Researcher: How can a binder cover an oily patch of helices while also satisfying the polar and charged groups around it? That is the problem at this site on a MerR family transcriptional regulator from Bacillaceae.

The target sequence: MKFYSIREMTNEFNTTHRTLRYYEEIGLLMPTYTESGRRRYSQKDCTRLYLIQRGKNLGFQLQEIKEMIDLFMIDRTGEKQLQKTIEYGNQKIRELDKKINDLIQLKEEIMRMKSNLEQNLLEIE

The starting minibinder, 66 residues long: MEEKEIKFMKKLLKIYRNSDDEDEKESVMLVINIFGGSEPGDPELRKEQMEAAKEYRKKVREKEKQ

Here is the predicted structure of the unmutated complex.
């Protein structure tokens, strides 16, 4: 069974010592320790860190990611995990749809302002 | 970004198939259940993810019957 040092973990996942210690504090990662007190991360920890990073990149909050992990530990078929993940995903999609619409409106406003400025510039000549 | 994620998912499937550690296999299924099949352009990866998940769920359900 292969173990990784905290330095190997931070390099592989482009993260920090502080972040990994925080994930340990809240129970998302569970490293073991050497006799000298250095942290050792398992492959399970690496896989969880990947899940955490990918979930955060999609805009899920850390609390939501922890719930997805905890639900799988309770129901290993994954049914409860999937149901909750779909629920959170639908909420995120609705939030994104609203933001996309707001950005489209802003882009259209800037385009109108740019057209007016171009016309004003022509009239100076 | 998609290429890096495809590489990592293929690594996870190798771990699932080759590991004797049930905790490692379980951690792979945790990720596959949420993110499996979201990698466009690799139908063989999707097929293998689905087969691994089906196999794992069957094993879990047989354990629950006992």
């Amino acid at each position: 069974m292969k173990f990784y040092s905290i330095r190997e973990m931070t390099n592989e996942f482009n993260t920090t010592h502080r972040t990994l210690r925080y994930y340990e504090e809240i129970g998302l990662l569970m490293p073991t320790y050497t006799e000298s007190g250095r942290r050792r991360y398992s492959q399970k920890d690496c896989t969880r860190l990947y899940l955490i990073q990918r979930g955060k990149n999609l805009g899920f909050q850390l609390q939501e990611i922890k719930e997805m992990i905890d639900l799988f530990m309770i129901d290993r078929t994954g049914e409860k995990q999937l149901q909750k993940t779909i629920e959170y995903g639908n909420q995120k999609i609705r939030e994104l749809d609203k933001k996309i619409n707001d950005l489209i409106q802003l882009k259209e406003e800037i385009m109108r302002m740019k057209s007016n400025l171009e016309q004003n510039l022509l009239e100076i000549e | 970004m998609e290429e890096k994620e495809i590489k990592f998912m293929k690594k996870l499937l190798k771990i699932y198939r080759n590991s004797d550690d049930e905790d490692e296999k379980e951690s792979v299924m945790l990720v596959i259940n949420i993110f499996g099949g979201s990698e466009p352009g690799d139908p063989e990866l999707r097929k293998e993810q689905m087969e691994a998940a089906k196999e794992y769920r069957k094993k879990v359900r047989e354990k629950e019957k006992q």

Modeller: All structures and binding outcomes here are computational estimates, with no measurement behind them.

Researcher: Binder Leu12 in helix 1 rests on target Thr47. Binder Leu30 in helix 2 sits against target Leu51, Ile69 and Phe72, its backbone hydrogen-bonding to Gln81. Would L12Q with L30K change binding?

Modeller: Yes, it is predicted to be far weaker. Gln12 hydrogen-bonds to target Gln43, while Lys30 keeps only Phe72 of its old partners and approaches target Arg48. Lost nonpolar contact and charge repulsion are plausible causes, though the edits' effects cannot be separated. The start remains the running best.

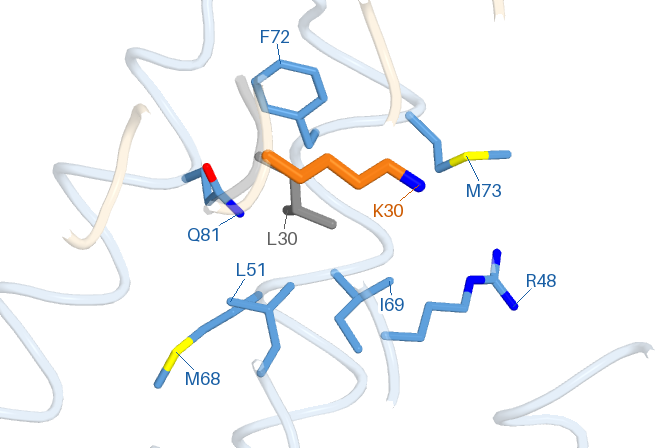
L30K near target Arg48, Leu51 and Phe72, with the old side chain gray, the new one orange and target residues blue. In every panel, a dashed line is a polar contact in that particular model; a bond that most other predictions lack is treated as absent in the text.

Researcher: Binder Met29, beside Leu30, also touches target Phe72. Does the variant with M29A and L30M gain or lose affinity?

Modeller: It loses predicted affinity. Met30 keeps leucine's nonpolar partners without the backbone hydrogen bond, and Ala29 scarcely reaches Phe72. Uncovering that ring may be the cost, but either edit could contribute.

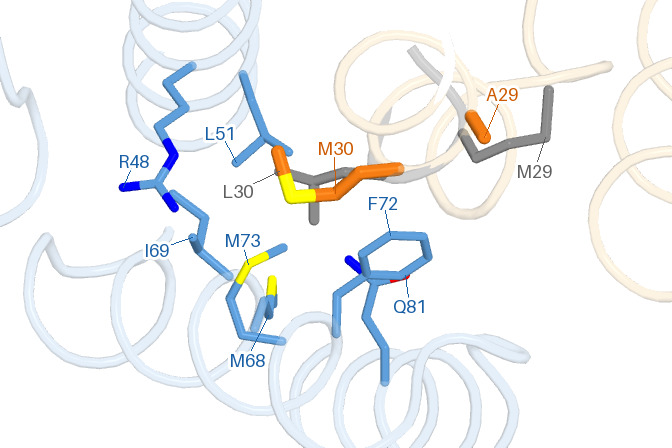
M29A and L30M with target Leu51, Ile69 and Phe72.

Researcher: In helix 3, binder Val60 lies against target Arg76 and Thr77. Is V60I likely to hurt?

Modeller: No, the predicted interaction stays about the same. Ile60 touches Arg76 alone, apparently an adequate substitute. Valine stays.

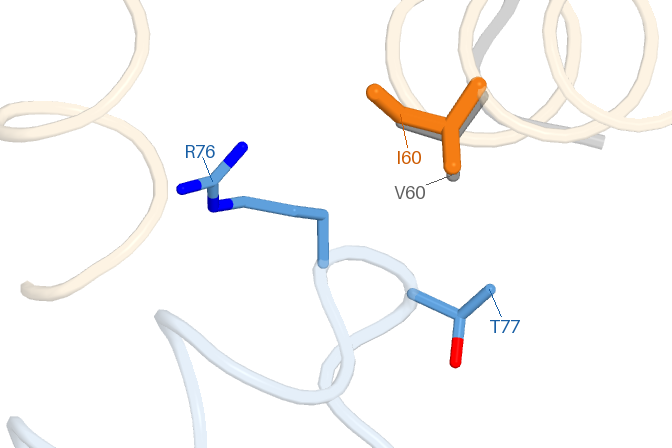
V60I beside target Arg76 and Thr77.

Researcher: Binder loop residue Glu39 forms a salt bridge with target Arg54, and binder Arg61 in helix 3 grazes target Thr77. Does binding survive E39A with R61L intact?

Modeller: No, it is predicted to weaken. Leu61 settles on Thr77, but Ala39 has no stable partner. The new packing may not repay the missing salt bridge.

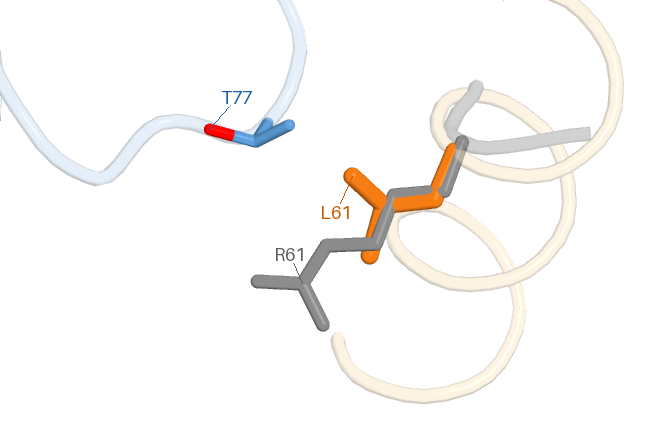
R61L beside target Thr77.

Researcher: Binder Arg57 in helix 3 hydrogen-bonds to the backbone of target Thr77. What does R57T do to binding?

Modeller: It greatly weakens modelled binding. Threonine is probably too short to reach that loop, although its placement is too uncertain to describe contacts.

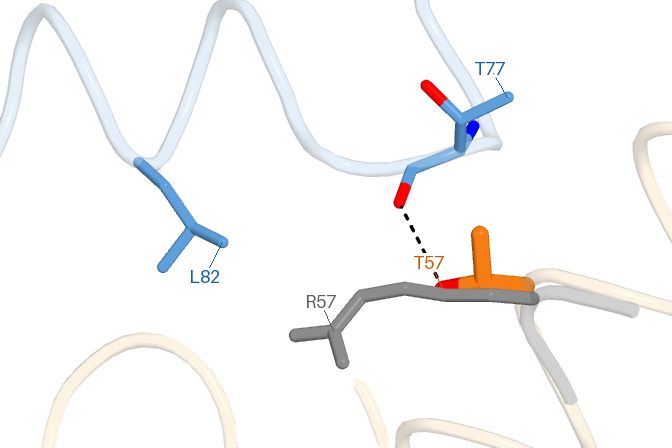
R57T with target Thr77 and Leu82.

Researcher: What happens to affinity when L30H alone replaces the leucine facing target Leu51, Ile69 and Phe72?

Modeller: Predicted affinity falls. His30 keeps those partners and hydrogen-bonds to target Gln81, but binder Met29 loses Phe72. A rigid, polar ring may suit this oily patch less well.

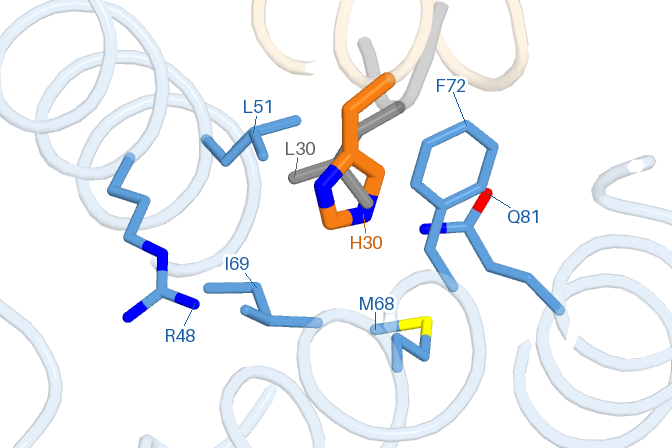
L30H among target Leu51, Ile69, Phe72 and Gln81.

Researcher: Binder Asn33 in helix 2 hydrogen-bonds to target Gln81 and touches Leu82. Would N33W, with L30N in that oily patch, alter binding?

Modeller: Yes, weaker binding is expected. Trp33 spreads over target Phe72, Thr77, Gly78 and Leu82 but lacks the hydrogen bond. Asn30 bonds to Gln81 yet loses Leu51 and Ile69. Either loss could matter.

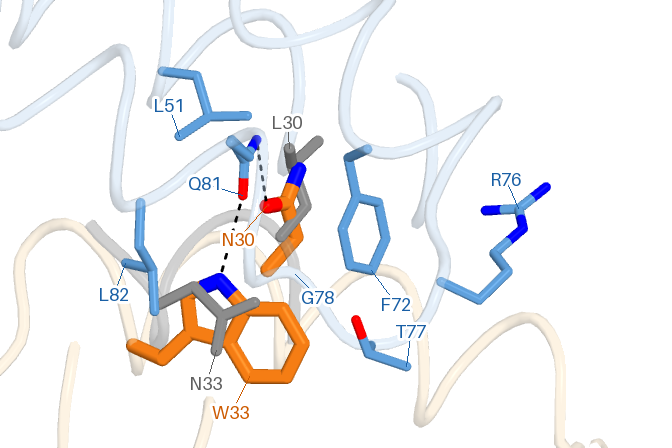
N33W and L30N with target Leu51, Phe72, Gln81 and Leu82.

Researcher: Take N33I alone, replacing that partner of target Gln81 and Leu82. Does the variant gain or lose affinity?

Modeller: It loses computed affinity. Ile33 retains Leu82, but its side chain cannot hydrogen-bond to Gln81, suggesting that the amide matters.

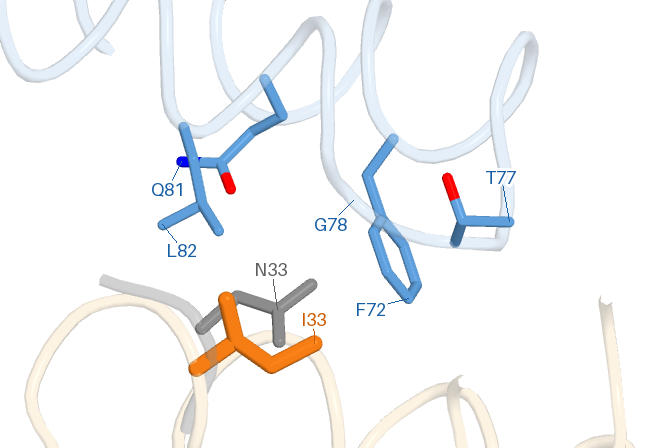
N33I near target Gln81 and Leu82.

Researcher: Binder Phe8 in helix 1 contacts target Phe13 and Tyr50. Is F8M likely to hurt when paired with L30M at the Leu51, Ile69 and Phe72 patch?

Modeller: No, the pair is predicted to help, and becomes the running best. Met8 keeps Tyr50 and Met30 covers the patch. Binder Leu12 gains target Tyr50, and binder Asn33 gains target Phe72 and Gly78. Flexible methionines may let the helices settle, but neither edit earns the credit alone.

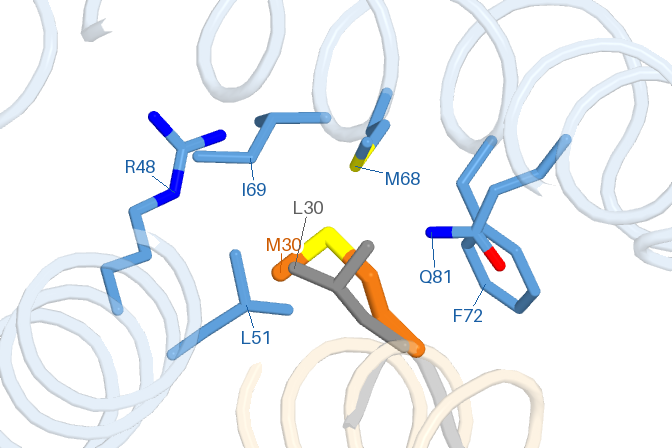
L30M against target Leu51, Ile69 and Phe72.

Researcher: Binder Asn33 now touches target Phe72, Gly78 and Leu82, hydrogen-bonding to Gln81 and the Gly78 backbone. Binder Val60 touches target Arg76. Does binding survive N33L with V60L?

Modeller: It weakens sharply in the prediction. Leu60 reaches target Arg76 and Thr77, but Leu33 retains only Phe72. Losing asparagine's hydrogen bonds is the likely cost.

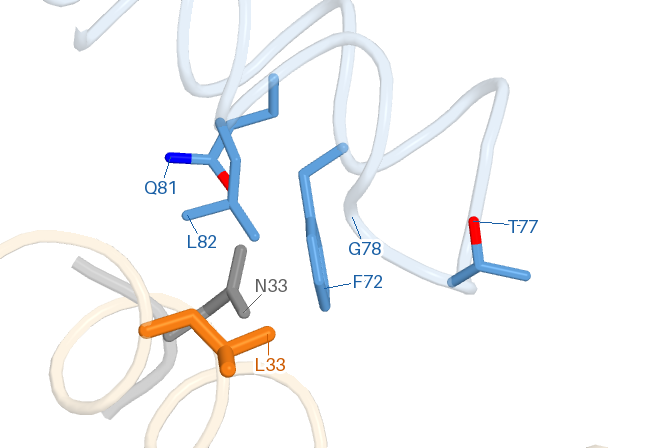
N33L with target Phe72, Gly78 and Gln81.

Researcher: Binder Asp23 in helix 2 only brushes target Lys44. What does D23E do?

Modeller: Nothing notable; predicted binding holds steady. The longer Glu23 forms a salt bridge with Lys44, perhaps offset by the cost of shedding water. The edit is not kept.

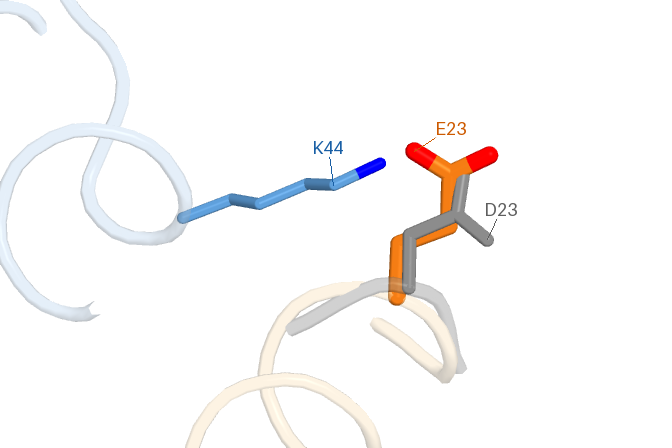
D23E beside target Lys44.

Researcher: Binder Val31 in helix 2 nestles against target Tyr50 and Leu51. What happens to affinity with V31A?

Modeller: Computed affinity falls. Ala31 only skims target Thr47 and Leu51, probably leaving a gap that valine's branches fill.

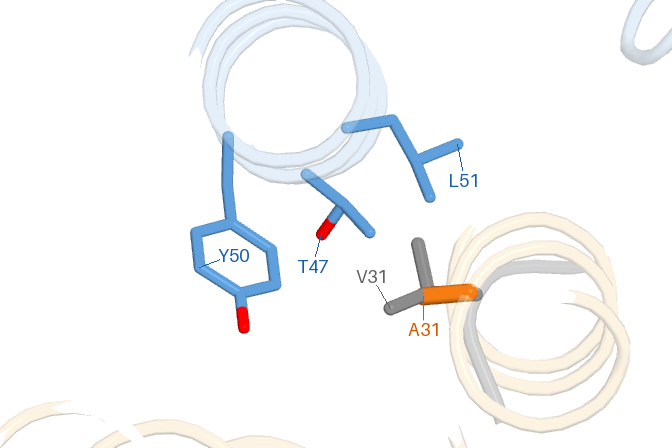
V31A with target Thr47, Tyr50 and Leu51.

Researcher: Binder Lys11 in helix 1 has no consistent target contact. Would K11I make any difference?

Modeller: Yes, modelled binding is weaker. Ile11 has no stable partner either, so direct contacts do not explain it. Binder Leu12 and Ser27 lose target Thr47, which may reflect an indirect shift.

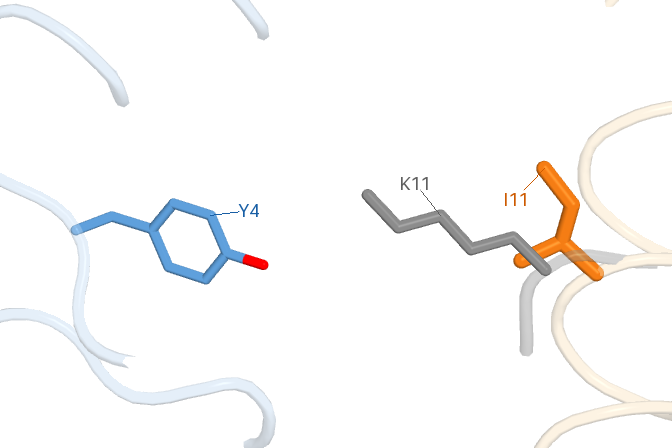
K11I with target Tyr4.

Researcher: Binder Phe35 in helix 2 leans on target Arg54 and Leu58. Does the F35I variant gain or lose affinity?

Modeller: It loses a great deal of predicted affinity. Ile35 misses both and just grazes target Tyr50. It probably lacks the ring's reach and flat face.

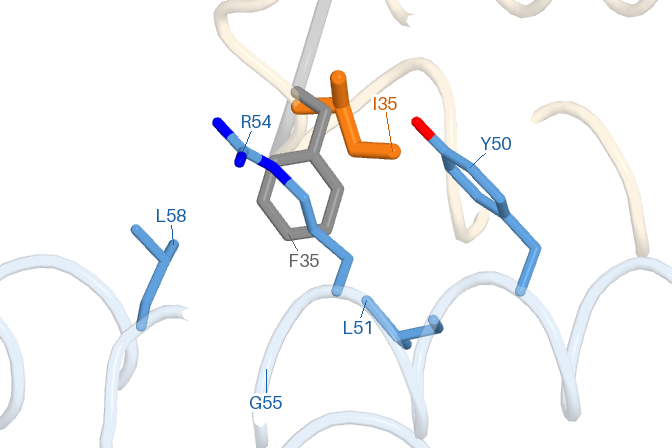
F35I near target Tyr50, Arg54 and Leu58.

Researcher: Is V60L alone, replacing the valine on target Arg76, likely to hurt?

Modeller: No, the interaction is expected to stay about the same, though Leu60 adds target Thr77. That points to N33L as the main liability in the earlier pair. Valine stays.

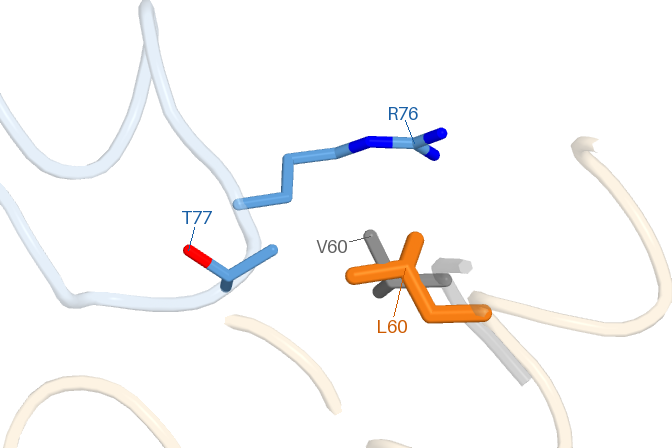
V60L beside target Arg76 and Thr77.

Researcher: Binder Met8 rests on target Tyr50. Does binding survive M8Y intact?

Modeller: Yes, predicted binding is essentially unchanged. Tyr8 touches Tyr50 and regains target Phe13, so that extra contact seems to add little. Methionine stays.

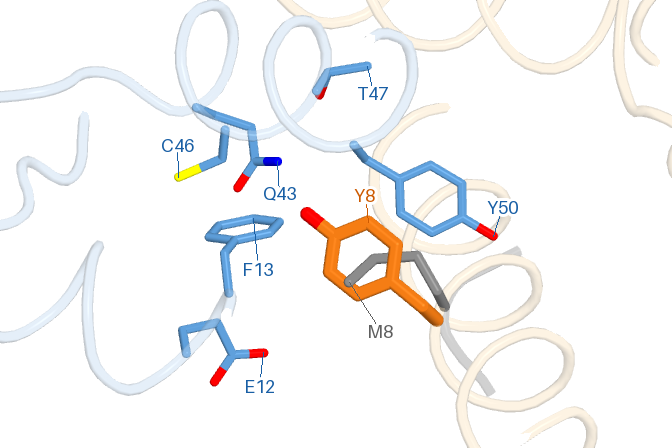
M8Y with target Phe13 and Tyr50.

Researcher: Binder Ile34 in helix 2 sits against target Met68 and Gln81. What does I34E do to binding?

Modeller: It severely weakens computed binding. Glu34 touches target Leu51 and hydrogen-bonds to Gln81 and Thr85, but loses Met68. Those bonds probably cannot pay for putting a charge among nonpolar groups.

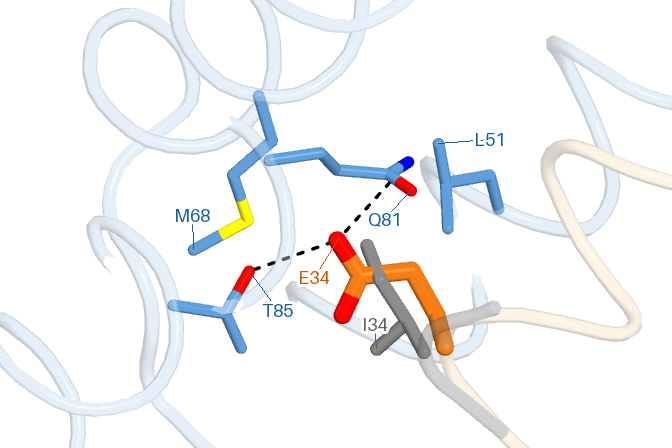
I34E among target Leu51, Met68, Gln81 and Thr85.

Researcher: What happens to affinity when N33D replaces the amide bonded to target Gly78 and Gln81?

Modeller: Predicted affinity falls steeply. Asp33 loses both bonds and hardly meets target Phe72 or Leu82. Though similar in size, aspartate is charged and lacks asparagine's hydrogen-bond donor, which likely explains the drop.

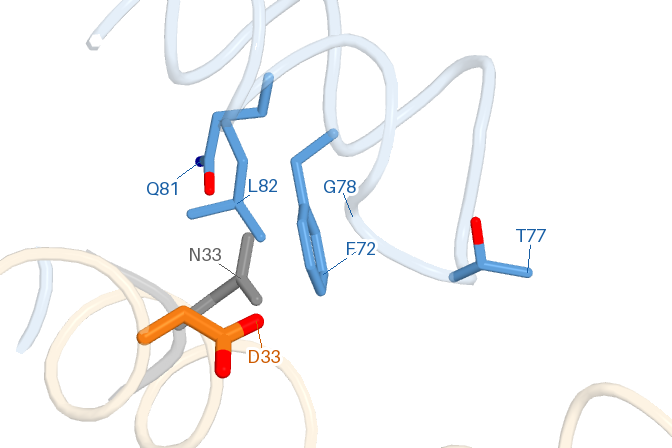
N33D with target Phe72, Gly78, Gln81 and Leu82.

Researcher: Binder Glu5 in helix 1 lies along target Arg54 and forms a salt bridge with it. Would E5D change binding?

Modeller: Yes, it is predicted to be stronger, making this the running best. Asp5 still touches Arg54 but trades the salt bridge for a hydrogen bond to target Tyr50. The shorter side chain may position its carboxylate more comfortably.

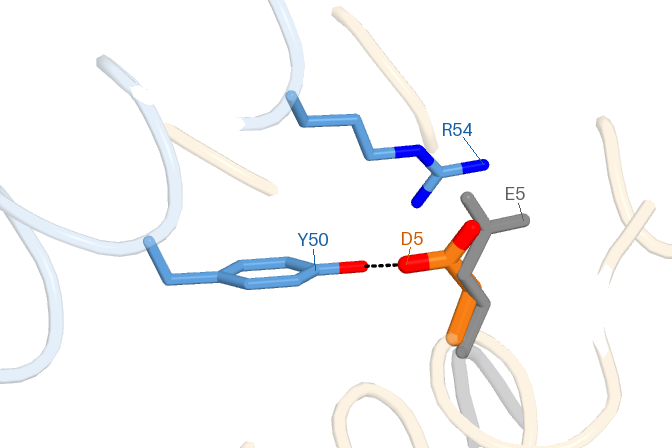
E5D beside target Tyr50 and Arg54.

Researcher: Which design is best overall?

Modeller: The one carrying E5D, F8M and L30M, with a confidently modelled interface and far better predicted binding than the start: MEEKDIKMMKKLLKIYRNSDDEDEKESVMMVINIFGGSEPGDPELRKEQMEAAKEYRKKVREKEKQ

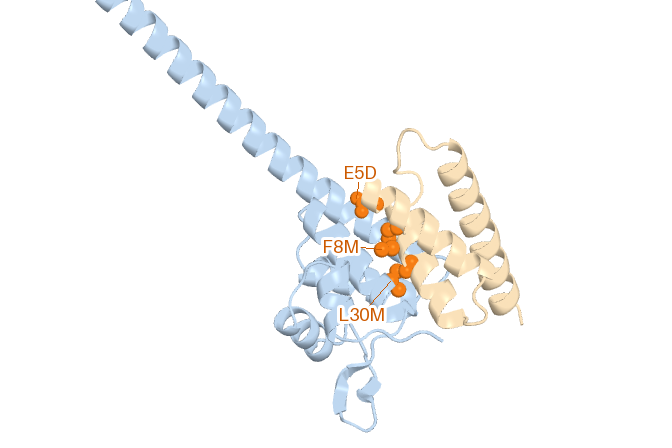
The final complex, with the target pale blue, the binder pale orange and side chains changed from the start as orange spheres.

Researcher: What does this target want from a binder?

Modeller: The predictions favor a nonpolar face on helix 2: Met30 against target Leu51, Ile69 and Phe72, Val31 against Tyr50 and Leu51, Ile34 against Met68, and aromatic Phe35 against Arg54 and Leu58. Binder Met29 may help cover Phe72. Within that face, they favor the neutral amide of Asn33, bonded to target Gly78 and Gln81.

Around it, they favor a short acid at binder position 5, a long arginine at 57 reaching target Thr77, and possibly Glu39 paired with target Arg54. Binder position 8 accepts methionine or tyrosine, 23 either acid, and 60 valine, isoleucine or leucine.

They disfavor polar or charged side chains at 30, acids at 33 or 34, nonpolar replacements at 33, smaller side chains at 31 or 35, and isoleucine at 11. An added contact alone is no assurance of better predicted binding.